# Side-chain swaps in a nanobody designed against adenosylmethionine decarboxylase

## Sequences and site

The target is adenosylmethionine decarboxylase from Actinomyces, possibly a single domain of it: MRAGICSVTYGFHGAQHDRLNDPGLVHAALVEAAASAGLTAVASTHHAFEPQGLSAVVLLSESHIAAHTWPETGRAYVTLTSCKAMSRRAIEALGEQLAARLGASGVESRAVSLSEEGPR

The starting nanobody is: QVQLQESGGGLVQAGGSLRLSCAASGSTFSIVYMGWYRQAPGKEREQVAGIMRDGRATYADSVKGRFTISRDNDTVYLQMNSLKPEDTAVYYCAALAQLVDRPNLFFQYWGQGTQVTVSS

The site comprises a target helix running from Pro23 to Ala35, an adjacent strand from Val42 to His46, Arg101 on another helix, and the loop residues Thr40, Ala41 and Lys84. The binder's CDR3 lies along the strand and against the first helix, CDR1 also meets that helix, and CDR2 faces Arg101. Numbering is sequential along each chain, not by an antibody scheme.

All structures and outcomes are model predictions, and experiments might show different effects on binding. Each variant is built on, and compared with, the best design so far, called the incumbent.

## Leu105→Arg

Swapping Leu105 for Arg in CDR3 lowers predicted affinity. Both side chains only graze target Ser44 and Thr45, so the contacts do not explain the decline. The starting design remains the incumbent.

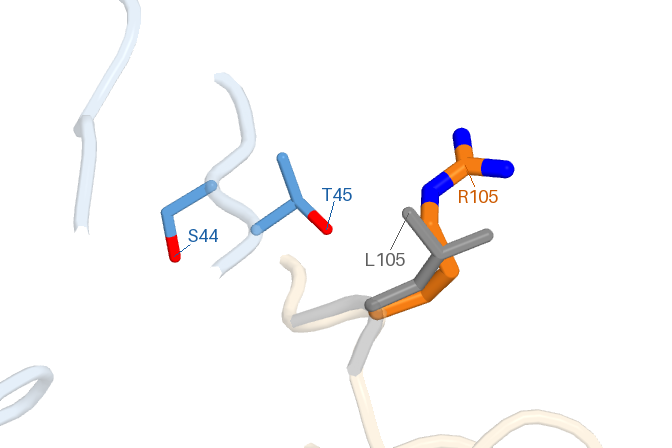
Leu105→Arg beside target Ser44 and Thr45, with the old side chain in gray, the new one in orange and target residues in blue. These views use one predicted model apiece and draw its polar contacts as dashes; some don't hold up in repeat predictions, and the text doesn't count them.

## Gly50→Pro

With Gly50→Pro in CDR2, predicted affinity falls sharply. The glycine makes only marginal contact with target Arg101, yet the proline variant cannot be placed reliably on the target. Proline restricts the backbone and removes its amide hydrogen, so it may distort the binder itself.

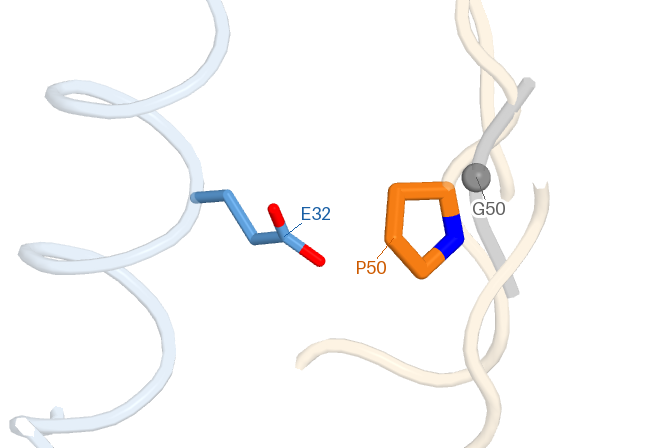
Gly50→Pro, shown with target Glu32.

## Phe106→Gln/Phe107→Met

This double swap in CDR3 is far inferior by the score. In the incumbent, Phe106 rests against target Gly24 and His27 while its backbone hydrogen-bonds to that of Ser44, and Phe107 covers Ala43. The variant has no dependable binding geometry. Losing the ring that bridges helix and strand is a plausible cause, though the swaps cannot be separated.

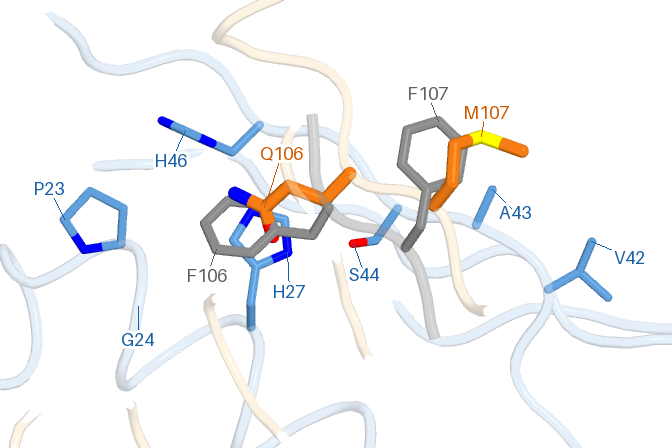
Phe106→Gln/Phe107→Met near target Gly24, His27, Ala43 and Ser44.

## Leu96→Val/Phe106→His

Predicted binding is greatly reduced by this CDR3 pair. Leu96 ordinarily sits against His27, Ala28 and Val31 of the target helix, and Phe106 shares His27 with it. No convincing complex emerges for the variant. Valine is shorter and histidine more polar than the residues they replace, so either could weaken this largely nonpolar patch.

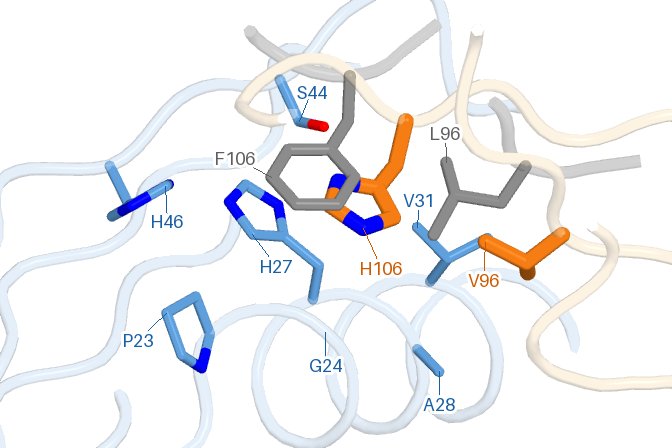
Leu96→Val/Phe106→His with target Gly24, His27, Ala28 and Val31.

## Met52→Glu

Replacing Met52 of CDR2 with Glu gives lower predicted affinity. Methionine lies against target Arg101, and although glutamate could in principle form a salt bridge there, the modelled complex becomes uncertain. This suggests that the position benefits more from nonpolar packing than from a complementary charge.

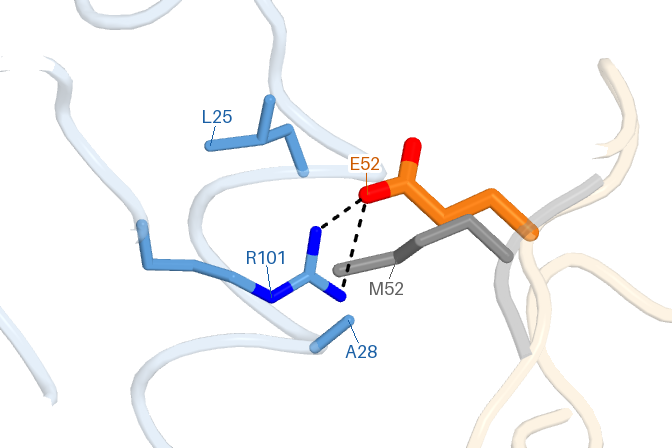
Met52→Glu near target Leu25, Ala28 and Arg101.

## Arg56→Ser/Phe107→Val

Predicted affinity rises with these swaps in CDR2 and CDR3. Arg56 holds a positive charge close to target Arg19 and Arg101, whereas serine is neutral and hydrogen-bonds to Arg101. Val107 merely brushes target Val42 and Ala43, giving up the phenylalanine's packing, and binder Leu96 loses its contact with Ala28.

Relief of charge repulsion is the likeliest source of the gain, but neither swap is tested alone. Both are carried forward in the new incumbent.

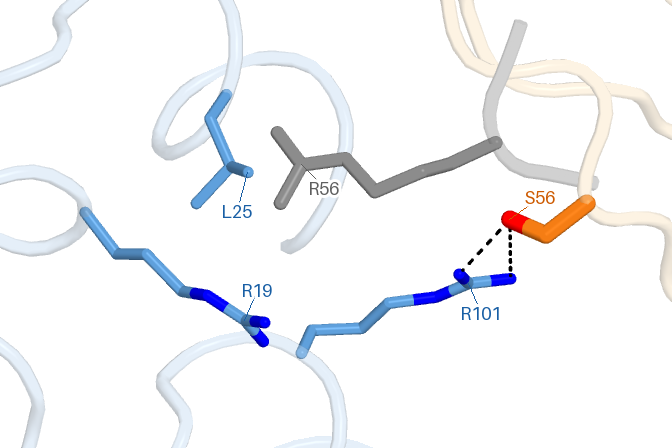
Arg56→Ser with target Arg19, Leu25 and Arg101.

## Phe106→Tyr

Predicted binding is essentially unchanged by Phe106→Tyr. Tyrosine keeps the packing against target Gly24 and His27 and the backbone bond to Ser44. Its hydroxyl appears to be tolerated without adding anything, and the incumbent retains phenylalanine.

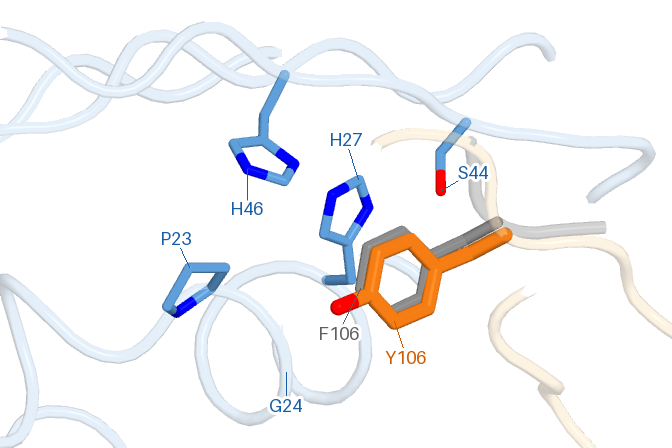
Phe106→Tyr beside target Gly24, His27 and Ser44.

## Phe106→Val/Gln108→Ile

These two CDR3 swaps make predicted affinity much lower. Val106 still touches target His27 and has a hydrogen bond to Ser44, but no longer reaches Gly24. Ile108 packs along target Ala41, Val42 and Ala43, yet the main-chain bond between Gln108 and Val42 disappears.

Binder Asn104 gains a hydrogen bond with target His46, which does not compensate. Poorer coverage of the helix and looser pairing with the strand may both contribute.

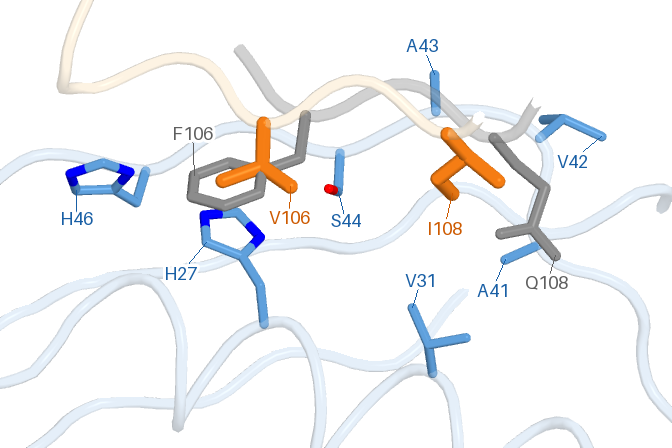
Phe106→Val/Gln108→Ile with target His27 and Ala41 through Ser44.

## Leu96→Tyr/Phe106→Leu

The variant carrying Tyr96 and Leu106 is markedly inferior by the score. Its position on the target is unresolved, so neither the contacts of Leu96 with target His27 and Val31 nor those of Phe106 can be confirmed. Tyrosine may crowd the helix, or leucine may be a poor substitute for a flat ring.

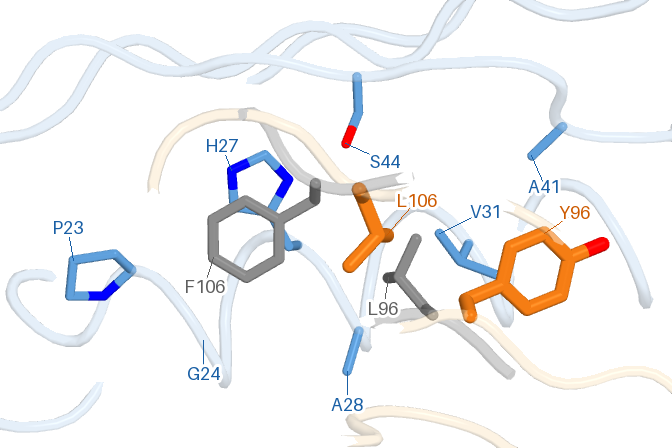
Leu96→Tyr/Phe106→Leu near target Gly24, His27, Val31 and Ser44.

## Tyr33→Met/Asn104→Ser

Predicted affinity falls when these swaps are made in CDR1 and CDR3. Tyr33 spans target Ala28, Val31 and Glu32, while methionine keeps the first two and loses Glu32. Ser104 preserves the backbone bonds to target Thr45 and His46 and the packing on His46, but trades asparagine's side-chain hydrogen bond to His46 for one to Thr45. Either change could account for the decline.

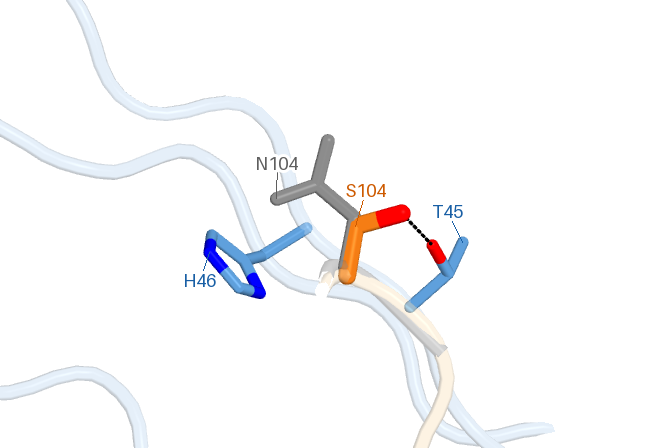
Asn104→Ser beside target Thr45 and His46.

## Ala57→Gln/Leu105→Gln

Placing glutamine at position 57 in CDR2 and 105 in CDR3 reduces predicted binding. Both positions stay peripheral, the first near target Arg101 and the second near Ser44 and Thr45. Elsewhere, binder Leu96 regains target Ala28, but Gln108 loses its backbone bond to Val42. The effect may therefore be indirect, through a shift in how CDR3 sits.

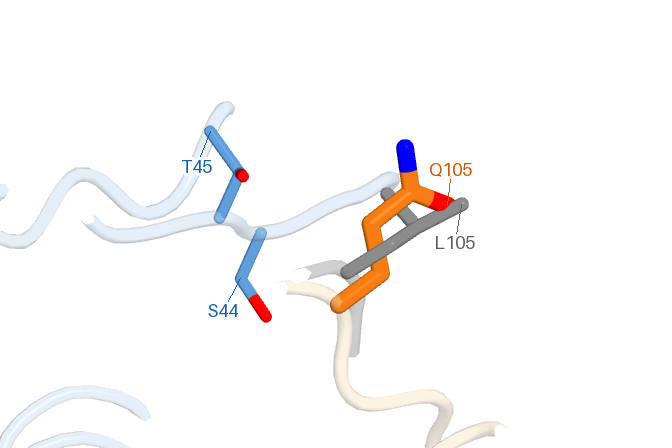
Leu105→Gln beside target Ser44 and Thr45.

## Ser56→His/Gln108→Asp

This combination causes a steep fall in predicted affinity. It replaces the serine that hydrogen-bonds to target Arg101 and the glutamine that lies along Ala41 and Val42, and no reliable arrangement of the chains results. Histidine may be too bulky beside the arginine, and aspartate brings a charge to a nonpolar surface. Their separate effects are unknown.

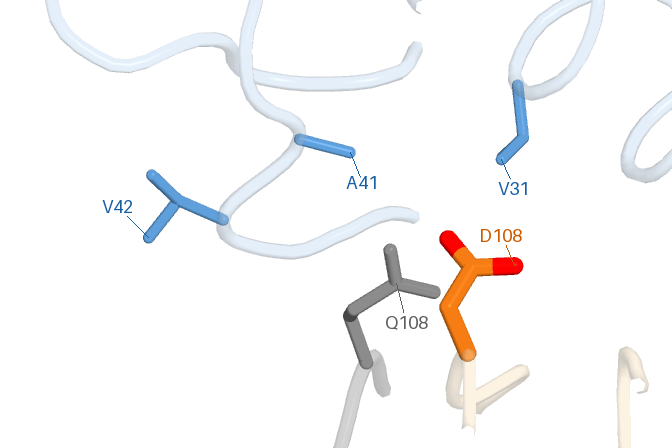
Gln108→Asp near target Val31, Ala41 and Val42.

## Ala57→Gln

On its own, Ala57→Gln is far inferior by the score, a larger loss than when it accompanies Leu105→Gln. Alanine and glutamine alike have only slight contact with target Arg101, so the interface offers no explanation. The result shows that a peripheral position is not necessarily free to change.

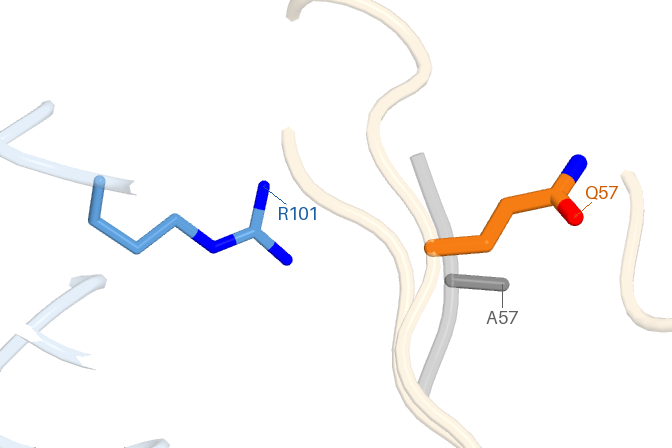
Ala57→Gln with target Arg101.

## Leu96→Phe/Phe106→Val

Predicted affinity is far lower with Phe at 96 and Val at 106. The incumbent's contacts with target Gly24, His27 and Val31 give way to an ill-defined complex. A ring at 96 apparently cannot replace the one removed from 106, and it may be an obstacle in itself.

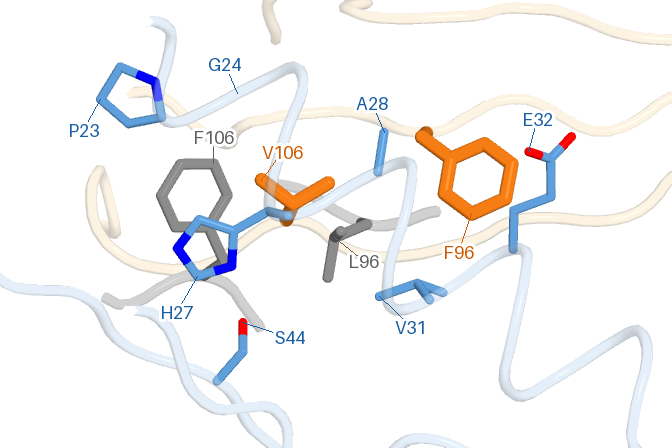
Leu96→Phe/Phe106→Val near target Gly24, His27, Ala28 and Val31.

## Met52→Phe

Predicted binding is improved by Met52→Phe. In the current incumbent, methionine touches target Ala28, Ala29 and Arg101. Phenylalanine keeps these and extends to Leu25 and Glu32.

The small alanines probably leave room for a broad ring between the helix and the arginine, which fits the poor result with glutamate here. As a lone swap, it can be credited with the gain, and Phe52 joins the incumbent.

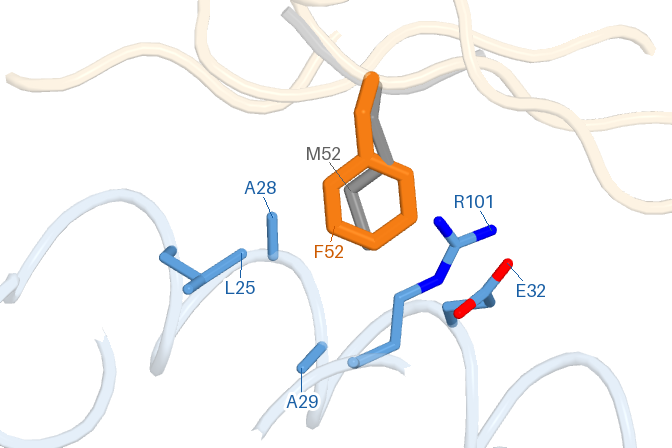
Met52→Phe among target Leu25, Ala28, Ala29, Glu32 and Arg101.

## Phe52→Ser/Gln108→Ser

With serine at both positions, predicted affinity drops substantially. The swaps remove the ring lying between the target helix and Arg101 and shorten the side chain against Val42, and the binder no longer settles into a credible position. This agrees with a need for nonpolar bulk at 52, though Ser108 may share responsibility.

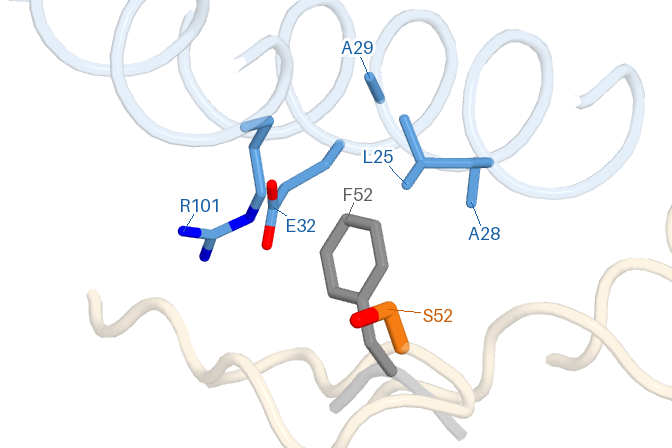
Phe52→Ser near target Leu25, Ala28, Ala29, Glu32 and Arg101.

## Tyr33→Val/Leu96→Met

This pair greatly reduces predicted binding. Tyr33 and Leu96 meet over target Val31 and together cover the helix from His27 to Glu32, whereas the variant's contacts cannot be established. Both replacements are hydrophobic, which suggests that reach or shape matters at one or both positions.

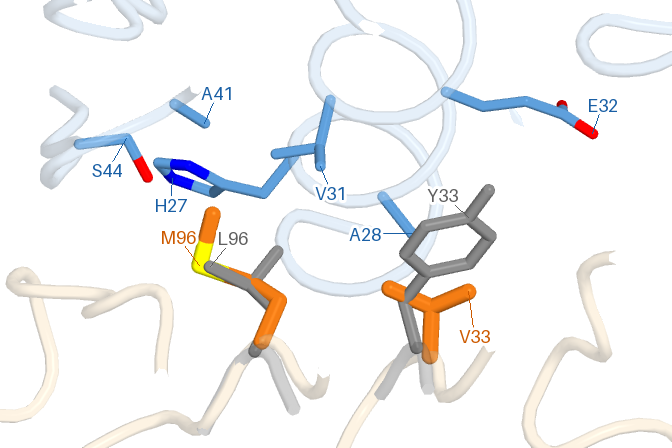
Tyr33→Val/Leu96→Met with target His27, Ala28, Val31 and Glu32.

## Ser30→Arg/Thr58→Ser

The variant with Arg30 in CDR1 and Ser58 in CDR2 is superior by the score. Position 30 has no persistent contact with the target before or after. Thr58 hydrogen-bonds to target Glu32 and Arg101, and serine keeps only the bond to Glu32. The contacts thus do not explain the gain, nor show which swap supplies it. Both enter the incumbent.

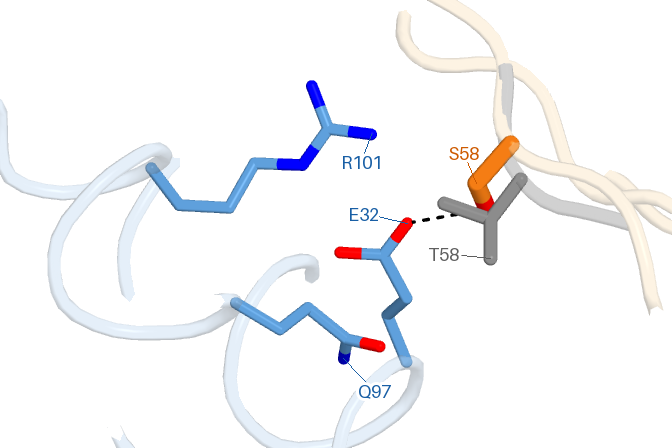
Thr58→Ser with target Glu32, Gln97 and Arg101.

## Leu96→Val

Predicted affinity is much lower with Leu96→Val alone. Leucine rests on target His27 and Val31, while the valine variant yields no trustworthy complex. Valine is a carbon shorter and branches next to the backbone, so it probably cannot fill the same space. This swap may also have been enough to cause the earlier loss with Leu96→Val/Phe106→His.

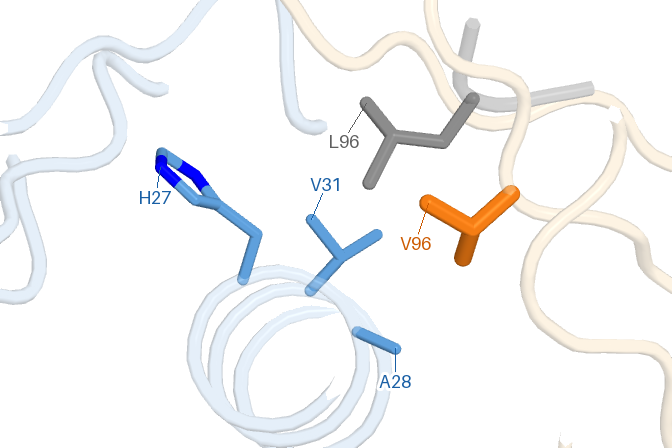
Leu96→Val beside target His27, Ala28 and Val31.

## The best design

The best design carries Ser30→Arg/Met52→Phe/Arg56→Ser/Thr58→Ser/Phe107→Val and has the sequence: QVQLQESGGGLVQAGGSLRLSCAASGSTFRIVYMGWYRQAPGKEREQVAGIFRDGSASYADSVKGRFTISRDNDTVYLQMNSLKPEDTAVYYCAALAQLVDRPNLFVQYWGQGTQVTVSS

Its predicted affinity is far higher than that of the starting nanobody, and its interface is modelled with confidence. The framework contributes alongside the CDRs: binder Tyr37 and Gln47 lie against target Ala35, Trp110 meets Thr40, and Glu44 forms a salt bridge with Lys84.

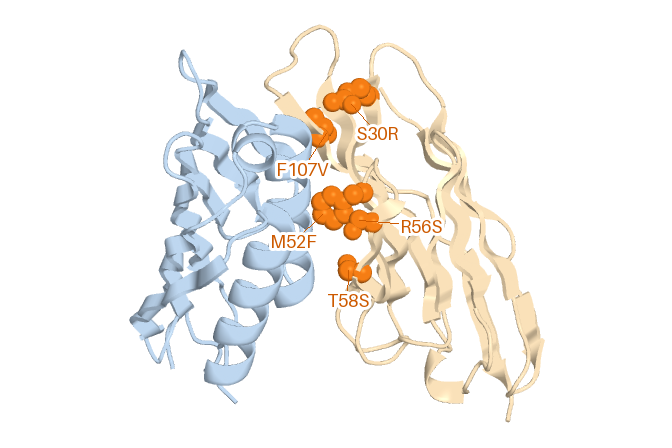
The final complex, with the target in pale blue, the binder in pale orange and side chains that differ from the start as orange spheres.

## What the target wants from a binder

The predictions favor close, well-shaped packing along the target helix from Gly24 to Glu32. Binder position 52 does best with phenylalanine, and position 96 with leucine, where even valine is costly. Position 106 accepts phenylalanine or tyrosine, and tyrosine is the preferred residue tried at 33, although the other replacements at these two positions all come with a second swap.

Along the target strand, the predictions favor keeping the backbone hydrogen bonds from binder Asn104, Phe106 and Gln108 to His46, Ser44 and Val42, respectively. A large ring at 107 appears dispensable. In CDR2, small hydroxyl side chains suit the best design, with Ser56 bonded to target Arg101 and Ser58 to Glu32.

The modelled results argue against positive charge at 56, near the target's arginines, and against acidic or small polar residues at 52. They also disfavor proline at 50, glutamine at 57 and arginine at 105, even though those positions make little direct contact with the target.